# Substitutions in a two-helix minibinder against a peroxiredoxin

The starting design is a 63-residue minibinder that lays two helices against a thioredoxin-dependent peroxiredoxin from the Terrabacteria group.

Target sequence: MTERVILEPGQPAPDFSLQDQDGNTRSLADFRGEKVVLFFIPEAMTPACTKESCEFQESSDQLATAGYRVLGMSRDSVERLRRFADRDGLEYPFLSDPDAAVHRAYGAYGTKNSYGRIVEGVIRSTFVIDADGLIEHALTNIKATGHVARVLKLLGLDA

Starting design: SLLAEYRRKLAEYIAQARELWEAAQRGEISQAEYRRRFRELRRIIRRYKRLIRRAAREERRRQ

All structures and binding outcomes here come from computation, not measurement. Residues belong to the binder unless marked as the target's.

On helix 1, A17 and R18 rest against target P12, part of a long loop. R18 also forms a salt bridge with target D15 and a hydrogen bond to the backbone of target A13. W21 covers target V5, L7 and Q11, while I14 meets target D132 and L134. On helix 2, F38 lies against target Q11 and P12, and K49 pairs with target D130 and D132.

Each design is compared with its parent sequence, the best one so far.

## R35H/K49R

Introduce R35H/K49R and what you get is a decline in predicted binding. In the parent, R35 has no lasting target contact, whereas K49 bridges two target aspartates. Arginine keeps that charge in a different shape, but the variant cannot be placed reliably, and neither substitution can be singled out. The parent sequence stays.

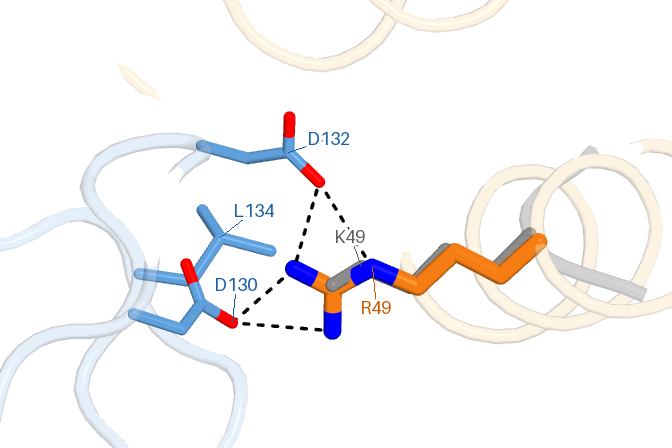
K49R near target D130, D132 and L134, with the old side chain gray, the new one orange and target residues blue. Dashes in these pictures mark polar contacts in a single prediction; the text follows the consensus of the predictions, so the two can differ.

## R18H/Y34D

In the R18H/Y34D variant, predicted recognition of the target is poorer. No dependable binding mode emerges. Histidine is probably too short and too weakly charged to replace the R18 salt bridge, although exchanging Y34, which grazes target Q11, may also matter. Both substitutions are dropped.

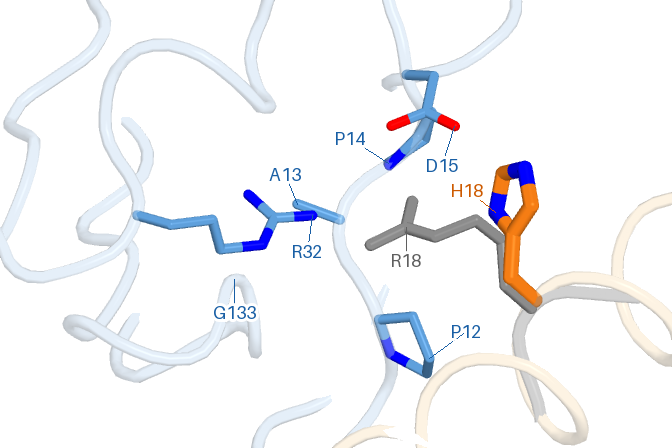
R18H, overlaid on the parent's pose, near target P12, A13, D15 and R32.

## W21L

With W21L, the binder is predicted to hold the target more firmly. Leucine gives up the tryptophan's contacts with target V5, L7 and Q11 and settles against target P12. R18 and Q25 gain hydrogen bonds to the backbones of target G133 and A105, respectively, suggesting that a smaller side chain lets helix 1 seat better. This becomes the parent sequence.

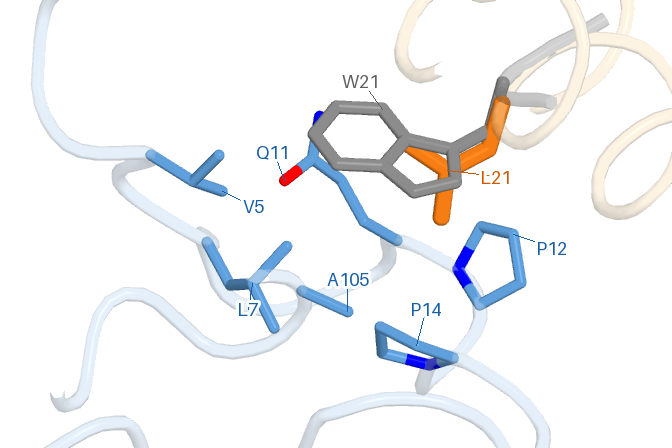
W21L among target V5, L7, Q11 and P12.

## Y34S/K49D

For the Y34S/K49D variant, we'd expect binding to be far weaker than the parent's. In the parent, Y34 hydrogen-bonds to target Q11, and K49 pairs with target D130 and D132. The variant's placement is uncertain. An aspartate facing two others would plausibly be repelled, though losing the ring may contribute. Neither change is kept.

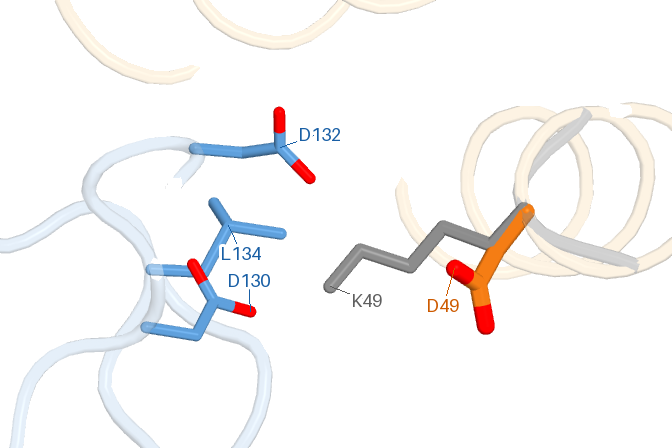
K49D, overlaid on the parent's pose, near target D130 and D132.

## A24L/Y34F/R60A

Introduce A24L/Y34F/R60A and predicted binding improves. Without its hydroxyl, the ring at 34 trades a hydrogen bond for packing against target Q11. Positions 24 and 60 make no consistent contact before or after. Along helix 2, Q31 now bonds to the backbone of target I6, and R35 and R42 engage target E8, while helix 1 loses its Q25 hydrogen bond. The credit cannot be divided, and all three substitutions carry forward.

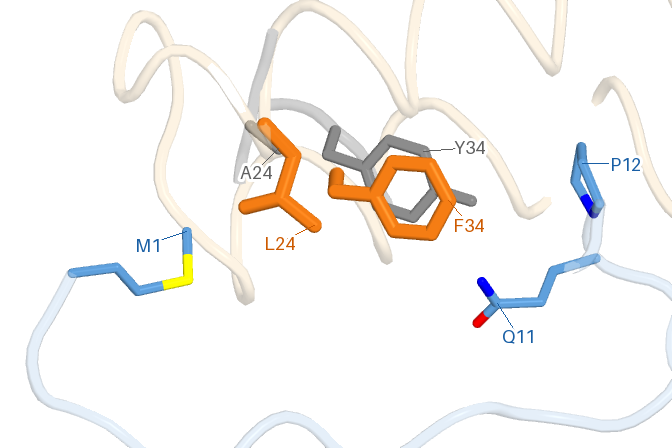
Y34F and A24L with target M1, Q11 and P12.

## Q25V/F38T

In the Q25V/F38T variant, modelled recognition is better. Q25 only skims target P14 and A105, whereas valine nestles against that alanine, a suitable nonpolar partner. Threonine surrenders most of the contact F38 makes with target G10, Q11 and P12, but L24, R42 and K49 gain packing against target V5, G10 and D132, respectively. The pair enters the parent sequence.

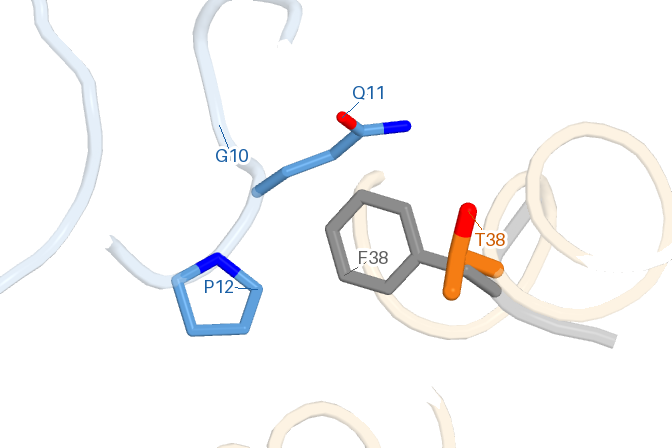
F38T beside target G10, Q11 and P12.

## T38F

With T38F, the binder is predicted to hold the target about as firmly. The restored ring again covers target G10, Q11 and P12, but R42 loses its salt bridge to target E8, and both R42 and K49 lose packing. Gains and losses appear to cancel, so T38 stays.

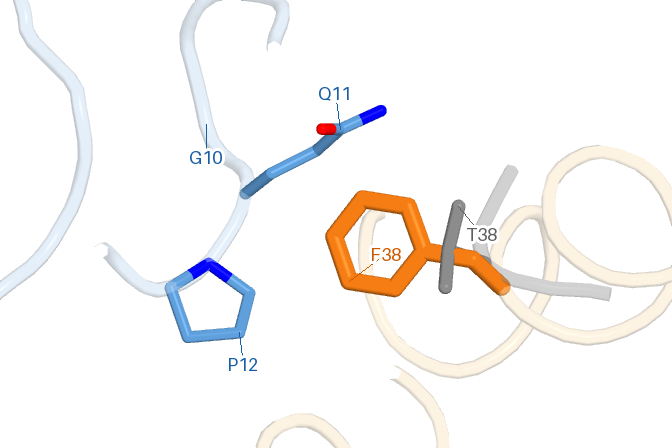
T38F beside target G10, Q11 and P12.

## A23L/I52V/R57A

For the A23L/I52V/R57A variant, we'd expect binding on par with the parent's. None of these positions touches the target consistently with either side chain, and the packing lost at R42 and K49 has no evident cost. The parent sequence is unchanged.

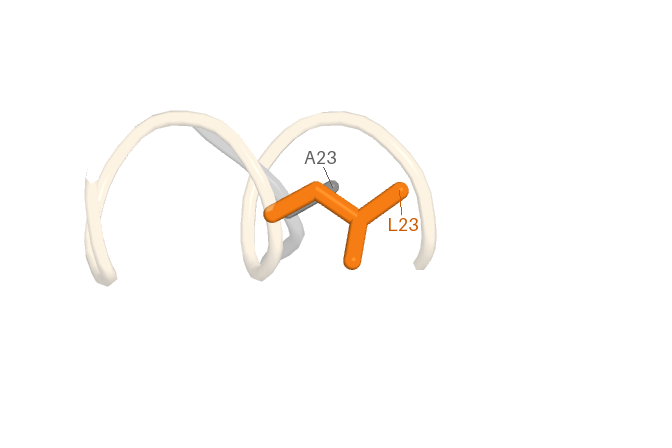
A23L, with no target residue near enough to draw.

## L21F/R46Q

Introduce L21F/R46Q and predicted binding falls steeply. In the parent, L21 fits against target P12 and P14, while R46 has no regular partner. The variant finds no reliable position. An aromatic ring may be too bulky at 21, in keeping with W21L, although R46Q cannot be excluded. Both are discarded.

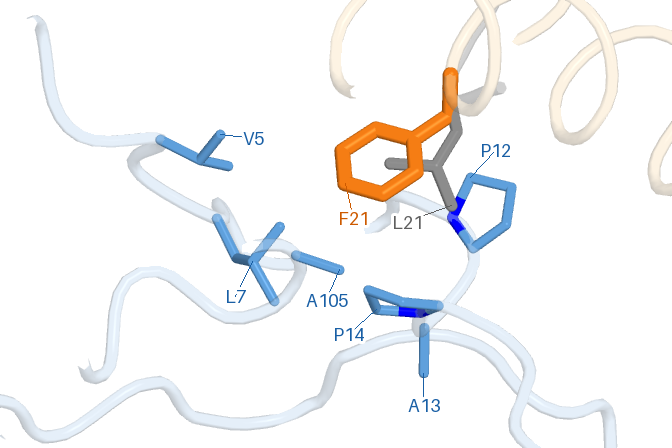
L21F among target V5, L7, P12, P14 and A105.

## A23L

In the A23L variant, predicted recognition is essentially unchanged. Position 23 remains outside the interface, and K49 again loses its packing against target D132 without apparent penalty. The substitution is not retained.

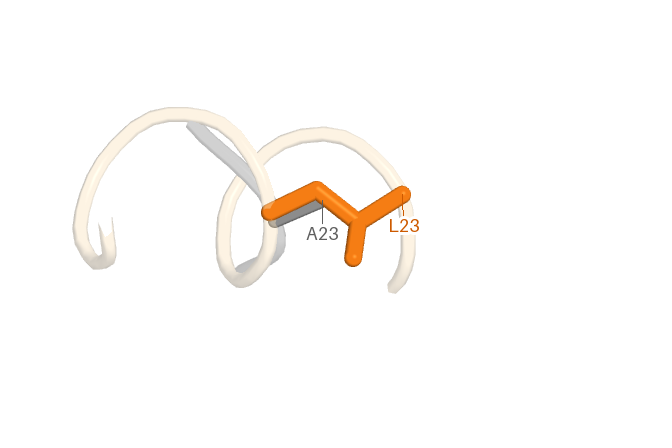
A23L, too far from the target for any of its residues to appear.

## T38F/R43P

With T38F/R43P, the binder is predicted to hold the target more firmly. Where threonine only brushes target Q11, phenylalanine lies across target G10 and Q11. Neither residue at 43 engages the target consistently. R18 loses its bond to the backbone of target G133, and R42 and K49 lose packing.

Since T38F alone is neutral in this parent, the gain seems to require R43P. Proline often bends a helix and might adjust helix 2, but the contacts do not explain the improvement. Both substitutions carry forward.

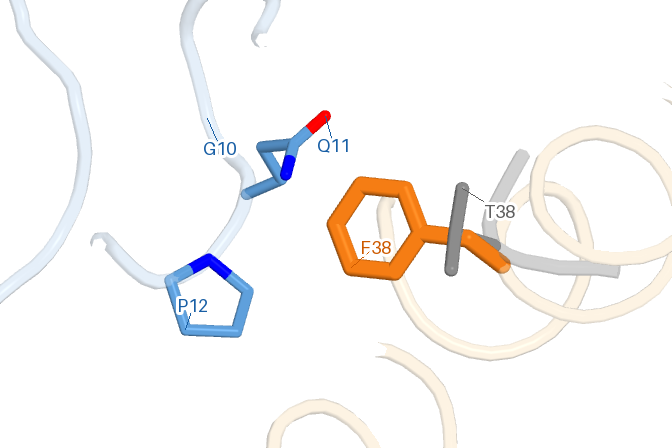
T38F next to target G10, Q11 and P12.

## A17G

For the A17G variant, we'd expect binding to be weaker than the parent's. Alanine rests against target P12, which glycine hardly reaches. The missing methyl group probably leaves a gap, and glycine may also loosen helix 1. F38 gains contact with the same proline, apparently without making up the loss. A17 stays.

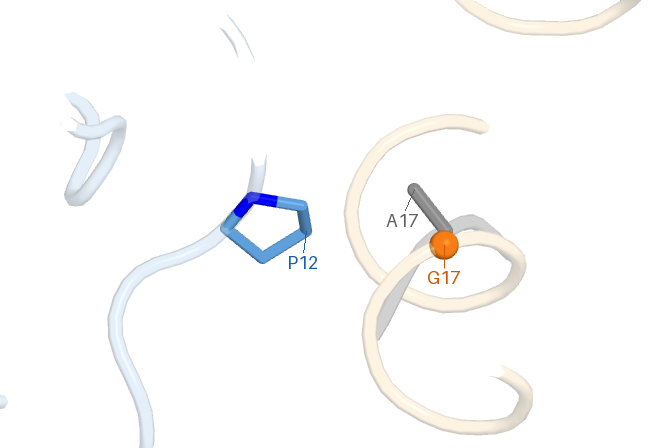
A17G opposite target P12.

## I14F/I45L

Introduce I14F/I45L and what you get is a large decline in predicted binding. I14 meets target L134, and phenylalanine extends that contact to target P12 and G133, while R18 loses its packing against the proline. On helix 2, position 45 makes only glancing contacts either way. The ring may crowd R18, but the two substitutions cannot be separated, and neither is kept.

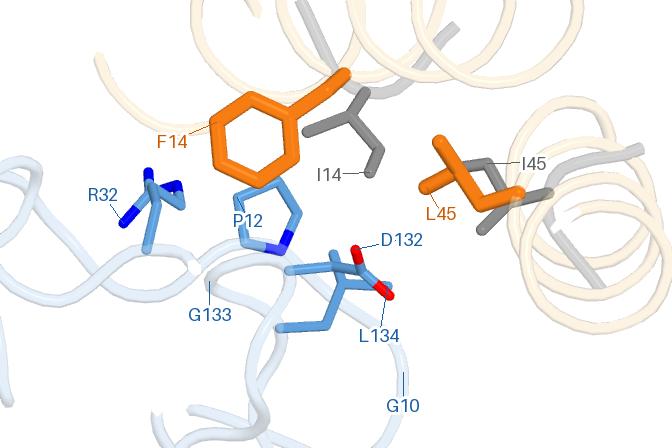
I14F and I45L near target G10, P12, G133 and L134.

## R18Y

In the R18Y variant, modelled recognition is far poorer. Tyrosine preserves the contacts with target P12 and A13 and adds hydrogen bonds to target R32 and the backbone of target G133. However, the salt bridge to target D15 disappears, and L24 and Q31 lose packing. Neutral hydrogen bonds seem a poor replacement for the charge pair, and R18 remains.

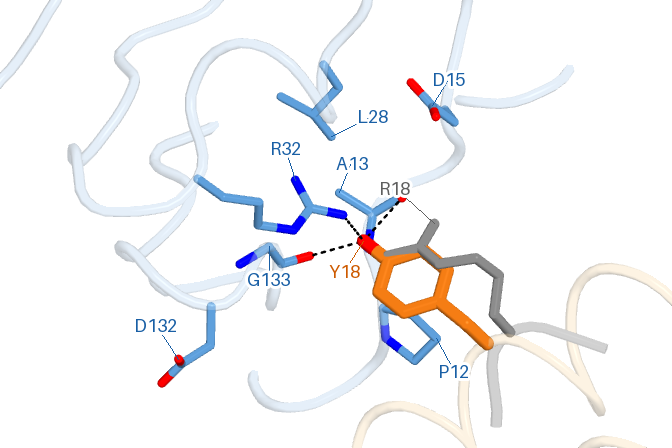
R18Y among target P12, A13, D15, R32 and G133.

## L24F/Q31G

With L24F/Q31G, the binder is predicted to hold the target much less firmly. L24 sits against target V5, which phenylalanine merely grazes. Q31 makes backbone hydrogen bonds with target E3 and I6 and leans on the latter, whereas glycine keeps none of these contacts. R35 also loses its salt bridge to target E8. Together the substitutions appear to release the target's N-terminal segment, and both are dropped.

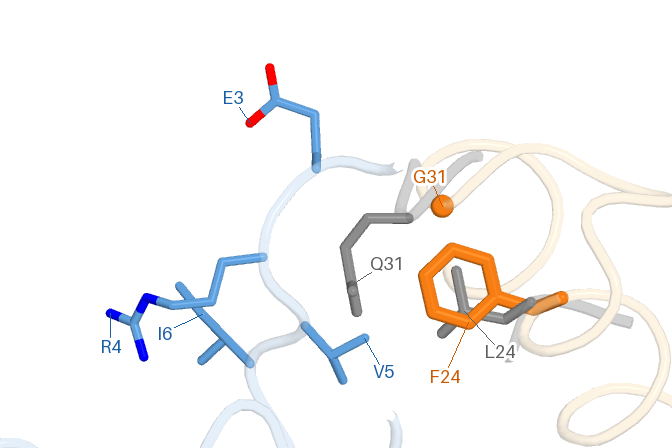
Q31G and L24F beside target E3, R4, V5 and I6.

## V25M/Q31I

For the V25M/Q31I variant, we'd expect weaker binding than the parent's. Methionine moves the contact at 25 from target A105 to target P14. Isoleucine touches target E3 and V5 but lacks the glutamine's hydrogen bonds, and L24 loses its hold on target V5. Those missing bonds are a plausible cause, though V25M may share it. The parent sequence stands.

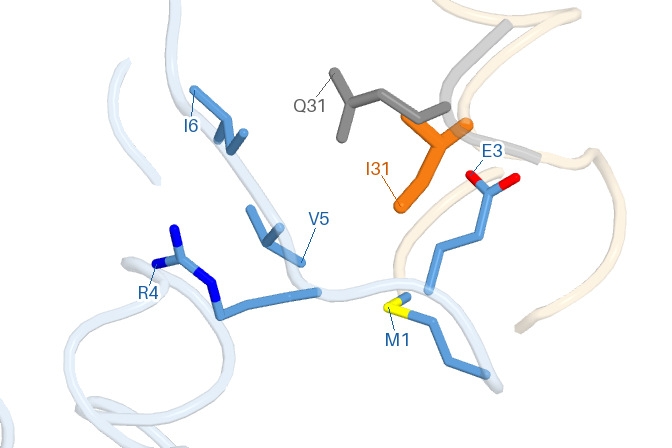
Q31I near target E3, V5 and I6.

## The final design and what the target favors

The best design carries W21L/A24L/Q25V/Y34F/R43P/R60A, with position 38 back to its original phenylalanine. It is predicted to bind far better than the starting design, and its interface is modelled with confidence.

Final design: SLLAEYRRKLAEYIAQARELLEALVRGEISQAEFRRRFRELRPIIRRYKRLIRRAAREEARRQ

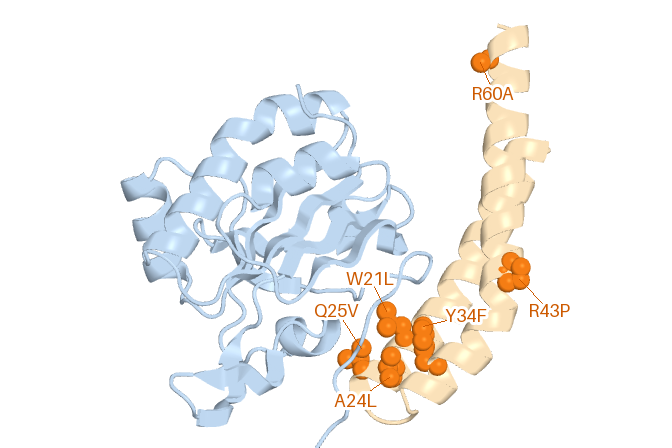
The final complex, with the target pale blue, the binder pale orange and side chains that differ from the start as orange spheres.

The predictions favor compact nonpolar side chains on helix 1: I14 against target L134, A17 and L21 against target P12, L24 against target V5, and V25 against target A105. On helix 2, they favor the rings of F34 and F38 beside target Q11, although threonine does as well at 38 when R43 is present.

Polar contacts surround this packing. The favored pattern puts positive charge opposite the target's acidic residues, with R18 at target D15, R35 at target E8 and K49 at target D130 and D132. Q31 and R42 supply hydrogen bonds to the target's backbone.

Single substitutions argue against glycine at 17, tyrosine at 18 and tryptophan at 21. Combined substitutions caution, less directly, against phenylalanine at 14, 21 or 24, an acid at 49, and the loss of glutamine at 31.